# Tuning a minibinder against a bacterial sugar epimerase

A protein surface rich in loops poses a mixed chemical problem. Prolines and aromatic rings invite nonpolar contact, while nearby charges and exposed backbone need polar partners to replace the water a binder displaces. Our site, on bacterial dTDP-4-dehydrorhamnose 3,5-epimerase, is such a surface.

Target sequence: MKFHKTTLQDVVLIEMTPFGDNRGWFGRSFCMKEFAENNLEVSYPQHNTGYSKTKGTVRGMHFQVDPHYEVKVVRALQGAVHDIIVDMRPHSSTYLKWEGFDLSFENGRQLYVPRGFAHGYQTLVDDTQVSYLCSAMYVPDSNGGYRHDDPAFGLKWPLPVSEMSDKDKAWPDFVQPEKSGVKPSSMPVRF

The starting binder has 65 residues and three helices: SDDEPGGMPNDDDIQLYVQAIRQKYMQGKIQIAIKLTRRAMKIAESEENKAFLRELLRELVEDAQ

Modelled complex:
């Protein structure tokens, strides 16, 4: 596998290096040793697959805080997505910056989403399947999210939204703290 | 600096906890907001974050009554 830096701190774009012949190809999609050599999380106790019927379906933006900071490795098993991540880490050099990535069956790309990022995607074709390696078990009480169109981020999606869950439509606006860890009392407690 | 990829939660994570706590409170899930605030207090390292979370917990508990 090839590991590429992105514009976002600690985000890694992973390129599969398949070996092919006249039958097709064979490629390593995960290797604990290669991930460790690149200083990436190696433990993924939960694997998920999502299916979206309709082109332009949006899922996200999502994050989880507990019991362990969630790392995700994301790839398309079928079809294609435009995957967007936002750096939500207040002390990061890329705080509130975002980047989009095309992940498809054809390009074999995977995205390593570190802890502290909000994650979402839009499907680029019908019948898209997305795989997630998750470093933490899903805990409904420990999740959060932001709308795909939250004005604080200025996200740019390649298509009109076709489908989106009611939960993803209803995330509240992001409220930027004045300074991370310096003036937490300036953040409205009553929200 | 944190050498562990995907790492343990630490003081830098408190603002993400506060975002999640706010969202649960706005959803009317005040007991979950209290639970998350107590978890964030176990992680907090700086006196600034500890003090903020103690006040937040006090206000959430008051609102739950």
């Amino acid at each position: 596998m090839k590991f590429h830096k992105t514009t976002l701190q600690d985000v890694v774009l992973i390129e599969m290096t398949p070996f092919g012949d006249n039958r097709g190809w064979f490629g390593r999609s995960f290797c604990m040793k290669e991930f460790a050599e690149n200083n990436l999380e190696v433990s993924y106790p939960q694997h998920n697959t999502g299916y979206s019927k309709t082109k332009g379906t949006v899922r996200g933006m999502h994050f989880q805080v507990d019991p362990h900071y969630e790392v995700k490795v994301v790839r398309a098993l079928q079809g294609a997505v435009h995957d967007i991540i936002v750096d939500m880490r207040p002390h990061s050099s890329t705080y509130l910056k975002w980047e989009g990535f095309d992940l498809s069956f054809e390009n074999g790309r995977q995205l390593y989403v570190p802890r502290g990022f909000a994650h979402g995607y839009q499907t680029l074709v019908d019948d898209t399947q997305v795989s997630y390696l998750c470093s933490a078990m899903y805990v409904p009480d420990s999740n959060g999210g932001y709308r795909h169109d939250d004005p604080a981020f200025g996200l740019k999606w390649p298509l009109p939204v076709s489908e989106m869950s009611d939960k993803d439509k209803a995330w509240p606006d992001f409220v930027q703290p004045e300074k991370s860890g310096v003036k937490p009392s300036s953040m409205p407690v009553r929200f | 600096s944190d050498d562990e990829p995907g790492g343990m939660p630490n003081d830098d994570d408190i603002q993400l906890y506060v975002q999640a706590i706010r969202q649960k409170y706005m959803q009317g899930k005040i007991q979950i907001a209290i639970k998350l605030t107590r978890r964030a207090m176990k992680i907090a390292e700086s006196e600034e974050n500890k003090a903020f979370l103690r006040e937040l917990l006090r206000e959430l508990v008051e609102d739950a009554q």

All structures and binding effects here are inferred by computation, not observed in experiments. Each round edits the parent, the best design so far, and is judged against it.

## Round 1: M26L

M26L puts a branched side chain in place of flexible Met26 on binder helix 1. The starting design has no reliable placement on the target, so its contacts are unknown.

The edit is predicted to leave the binder about as sticky as before. Leu26 rests against target Pro172, but the parent stays.

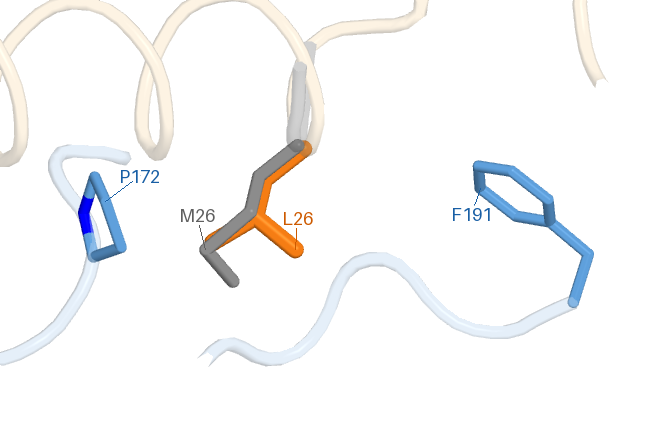
M26L near target Pro172 and Phe191, with the old side chain gray, the new one orange and target residues blue. Throughout, dashed lines are the polar contacts of just the one model drawn; some don't hold up in repeat predictions, and the text doesn't count them.

## Round 2: G6Y and R39N

G6Y adds a ring to the binder's opening loop, and R39N removes a charge from helix 2. Neither original residue has known contacts.

Together they leave predicted binding much as it is. This variant cannot be placed reliably either, and is set aside.

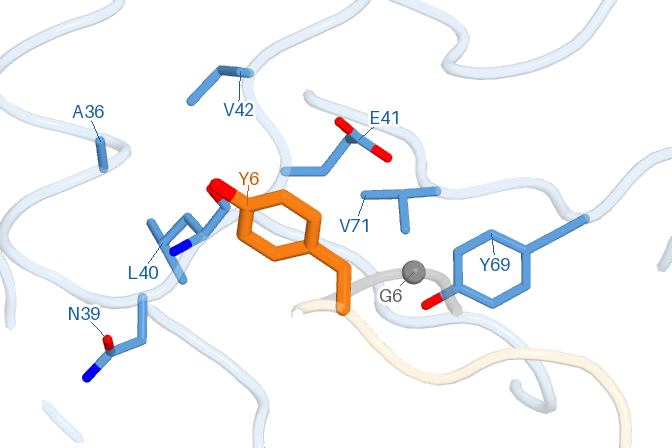
G6Y near target Asn39, Leu40, Glu41 and Tyr69.

## Round 3: D2A

D2A removes an acidic side chain, with no known partner, near the binder's amino terminus.

The prediction flags little change in affinity. The binding geometry remains unresolved, and we keep the parent.

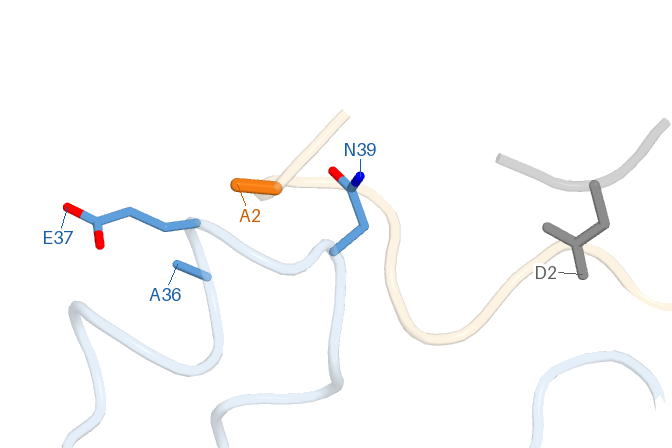
D2A near target Ala36, Glu37 and Asn39, with the old binder laid onto the new pose.

## Round 4: Q15F

Q15F exchanges polar Gln15 on helix 1, whose contacts are likewise unknown, for an aromatic ring.

The computed effect on binding is positive. Phe15 nestles among target Pro90, Tyr95, Phe174 and Pro177, a nonpolar patch that plausibly suits it better than a long amide. Q15F enters the parent.

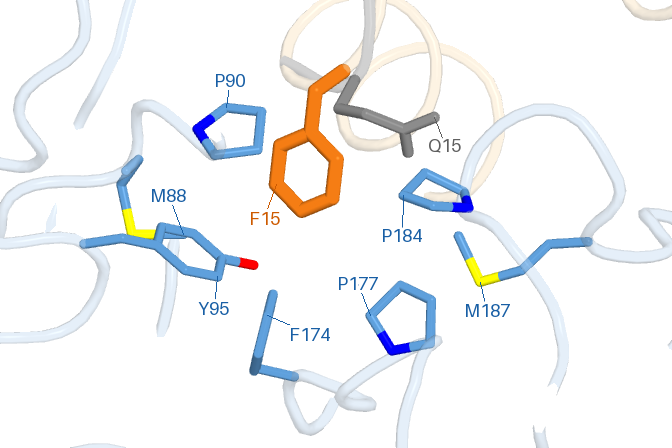
Q15F near target Pro90, Tyr95, Phe174 and Pro177.

## Round 5: L60Y

L60Y enlarges Leu60 on helix 3, which only grazes target Val189.

The variant's modelled hold is weaker, and its placement becomes uncertain. Tyrosine may disturb the binder's own helix packing, though no contacts are available to explain the loss. Leu60 stays.

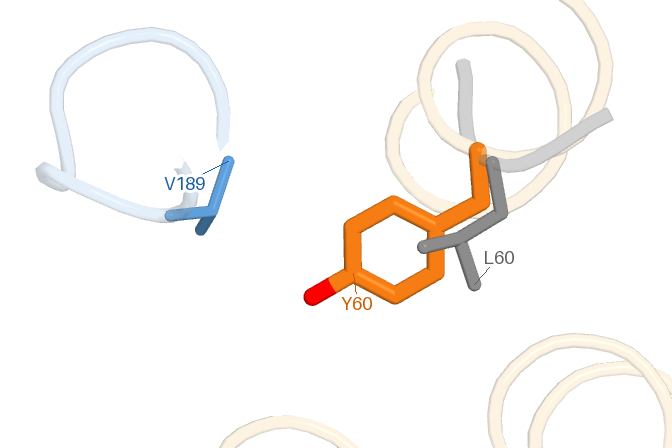
L60Y near target Val189.

## Round 6: F15S and R39S

F15S removes the ring from the nonpolar patch. R39S shortens binder Arg39, which touches target Pro67 and hydrogen-bonds to Ser142.

The pair renders the binder about equally sticky in the prediction. Ser15 retains only target Pro90, Ser39 brushes Asp66, and binder Leu60 gains contact with Phe191. Phenylalanine is therefore not indispensable at position 15, although one edit could be masking the other. The parent stands.

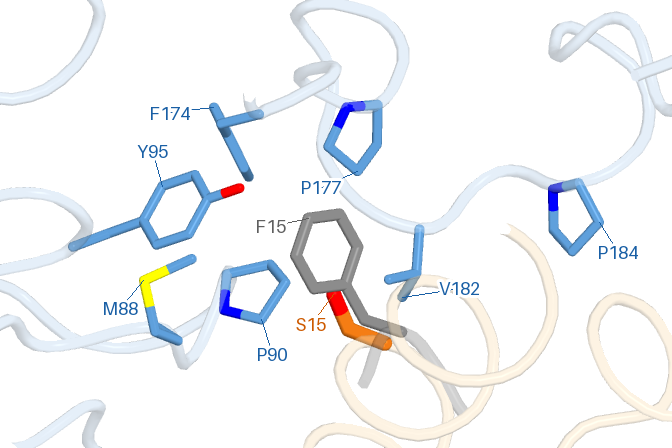
F15S near target Pro90, Tyr95, Phe174 and Pro177.

## Round 7: Y17A and M26L

On helix 1, Y17A trims a ring lying against target Val65, and M26L replaces the methionine touching target Pro172.

These edits greatly strengthen predicted binding. Ala17 skims target Val65 and Tyr69, while Leu26 keeps the Pro172 contact. The binder shifts, bringing its Met8 and Asp11 against target His91 and giving its Asp13 a backbone hydrogen bond to Tyr69.

Removing the ring may let the helix seat better. M26L alone was neutral, but in a different parent, so the credit cannot be firmly divided. Both edits carry forward.

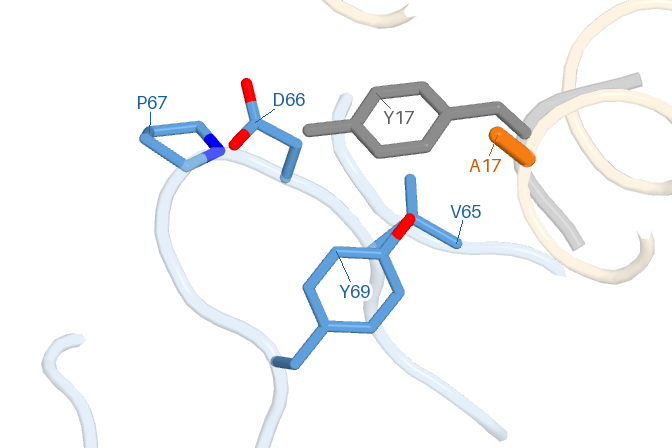
Y17A near target Val65, Asp66, Pro67 and Tyr69.

## Round 8: D12Y

D12Y replaces Asp12 on helix 1, which touches target Arg89, Pro90 and His91 and hydrogen-bonds to both the backbone and side chain of His91.

The calculation flags a large affinity loss. Tyr12 touches the same residues without the hydrogen bonds. Binder Met8 and Asp11 also lose His91, and Leu16 loses target Val65. This loop seems to need a compact hydrogen-bond acceptor, and Asp12 stays.

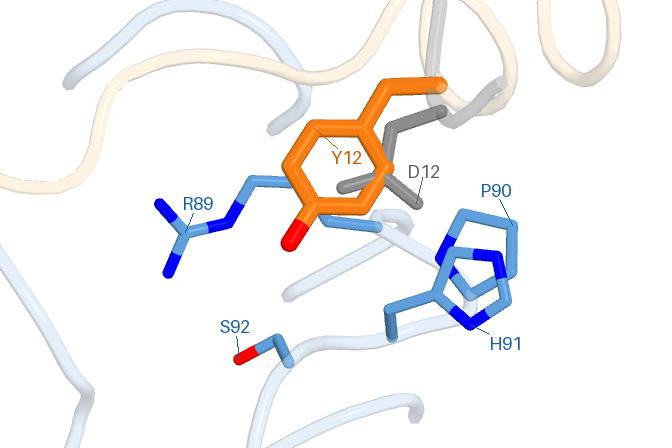
D12Y near target Arg89, Pro90 and His91.

## Round 9: A17G

A17G deletes the methyl group with which binder Ala17 lightly meets target Val65 and Tyr69.

The effect on modelled binding is strongly negative. Gly17 still grazes Val65, and binder Pro9 and Tyr25 gain contacts. However, binder Asp13 loses its bond to Tyr69, Met8 leaves target His91, and Ala20 leaves target Phe63. Glycine probably loosens the helix, whereas alanine supports it without tyrosine's bulk. We retain Ala17.

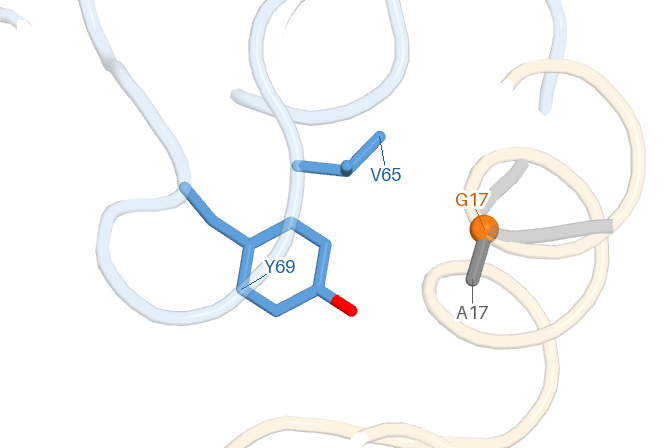
A17G near target Val65 and Tyr69.

## Round 10: Q23F and I32V

Q23F replaces a helix 1 glutamine that hydrogen-bonds to the target's Gly145 backbone and lies against Trp171 and Pro172. I32V shortens a helix 2 residue touching target Asp141.

The predicted hold is far weaker, with no dependable binding geometry. A phenylalanine side chain cannot supply that hydrogen bond, which is a plausible cause, but I32V may contribute. Neither edit is kept.

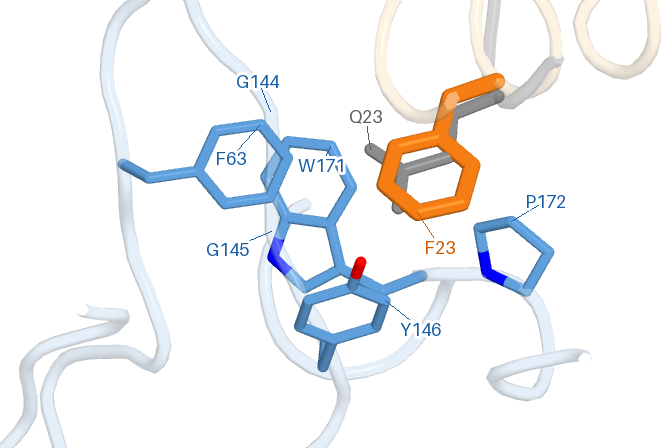
Q23F near target Gly145, Trp171 and Pro172.

## Round 11: K24R

K24R preserves the charge of Lys24 on helix 1, which touches target Asp141 and hydrogen-bonds to the backbone and side chain of Asn143.

The binder is expected to be roughly as sticky as its parent. Arg24 keeps the Asn143 bonds, perhaps explaining the tolerance, although it leaves Asp141 and approaches the target's positively charged Lys167. Lys24 stays.

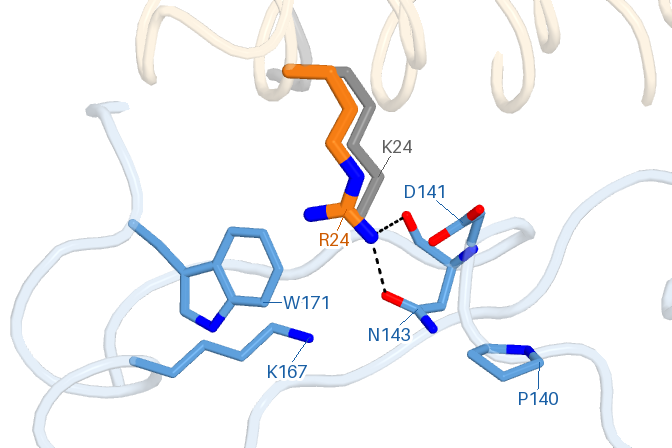
K24R near target Asp141, Asn143 and Lys167.

## Round 12: D13R

D13R reverses a charge on helix 1. Asp13 forms a salt bridge with target Arg115 and meets Tyr69 through packing and a backbone hydrogen bond.

The reversal strengthens computed binding. Arg13 lies along Tyr69 and forms a salt bridge with target Asp66. Binder Pro5 now touches target Leu40 and Glu41 and makes a backbone hydrogen bond to Arg115. These gains apparently outweigh contacts lost by binder Met8, Leu16 and Ala20. With both charges available on the target, a reversal can simply switch partners. D13R joins the parent.

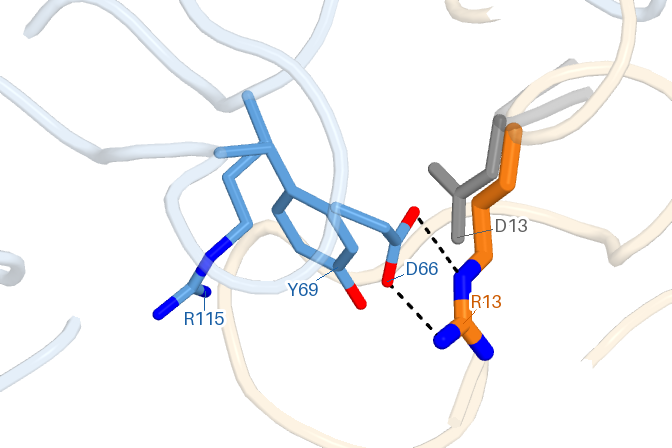
D13R near target Asp66, Tyr69 and Arg115.

## Round 13: D12W and K24H

D12W replaces the aspartate bonded to target His91. K24H replaces the lysine that touches target Asp141 and now hydrogen-bonds to Pro140 as well as Asn143.

The prediction flags a steep drop in affinity. Trp12 covers target Arg89 through Ser92 and bonds to the Pro90 backbone, but forfeits the His91 bonds. His24 keeps only the bond to the Asn143 backbone. The result echoes D12Y, though either edit could be responsible. Both are dropped.

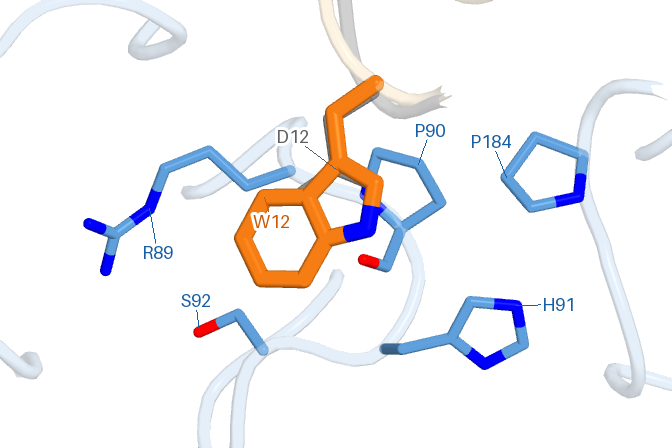
D12W near target Arg89, Pro90, His91 and Ser92.

## Round 14: K35Y

K35Y removes a helix 2 lysine that forms a salt bridge with target Asp141.

The predicted effect is about neutral. Tyr35 finds no lasting partner, and binder Pro9 loses target His91. The bridge may add little because water competes for its charges. The parent is retained.

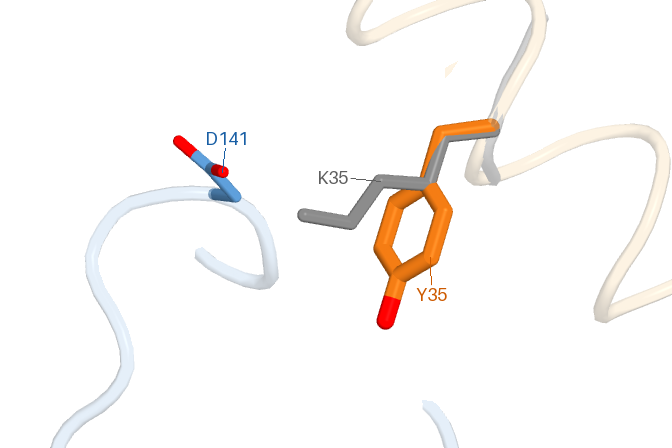
K35Y near target Asp141.

## Round 15: F52G and E55Q

On helix 3, F52G removes a ring touching target Val182, Lys183, Pro184 and Met187, while E55Q neutralizes a glutamate resting on Pro184.

The computed hold is essentially unchanged. Gly52 has no persistent target contact, and Gln55 meets target Val189. Despite its broad contact, the ring seems to contribute little, unless E55Q compensates. Neither edit carries forward.

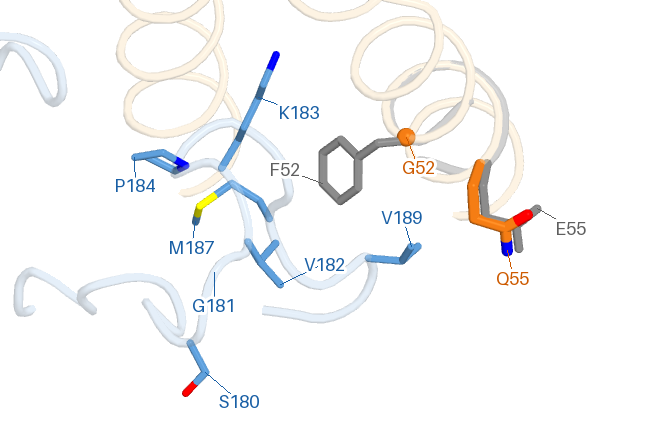
F52G and E55Q near target Val182, Lys183, Pro184, Met187 and Val189.

## What this target wants

The best design of the series comes from round 12. It carries D13R, Q15F, Y17A and M26L, and is predicted to bind far better than the start, with a confidently modelled interface.

Final sequence: SDDEPGGMPNDDRIFLAVQAIRQKYLQGKIQIAIKLTRRAMKIAESEENKAFLRELLRELVEDAQ

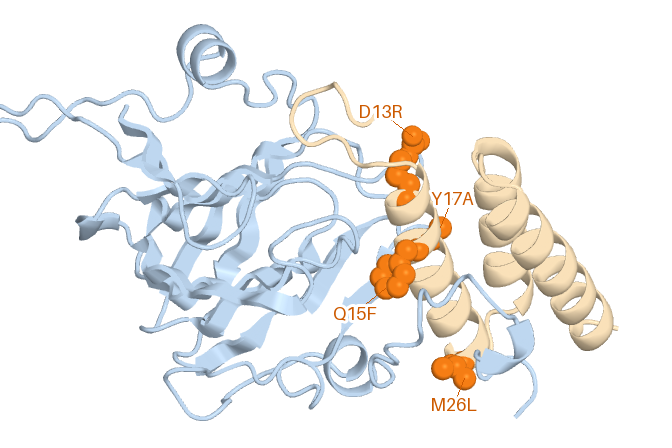
The final complex, with the target pale blue, the binder pale orange and side chains that differ from the start as orange spheres.

The predictions favor an interface carried by binder helix 1, with well-matched polar groups: Asp12 for target His91, Arg13 for target Asp66, lysine or arginine at 24 for target Asn143, and probably Gln23 for the target's Gly145 backbone. They also favor small, helix-supporting alanine at binder position 17. Phenylalanine beats glutamine at 15, though serine is tolerated alongside R39S, and Leu26 fits against target Pro172 without a demonstrated benefit of its own.

The contacts of binder positions 35, 39, 52 and 55 appear more negotiable. The predictions argue against bulky aromatics at 12, glycine at 17, tyrosine at 60 and, less certainly, phenylalanine at 23. Where a polar side chain bonds to this target's backbone, extra bulk appears to be a poor substitute.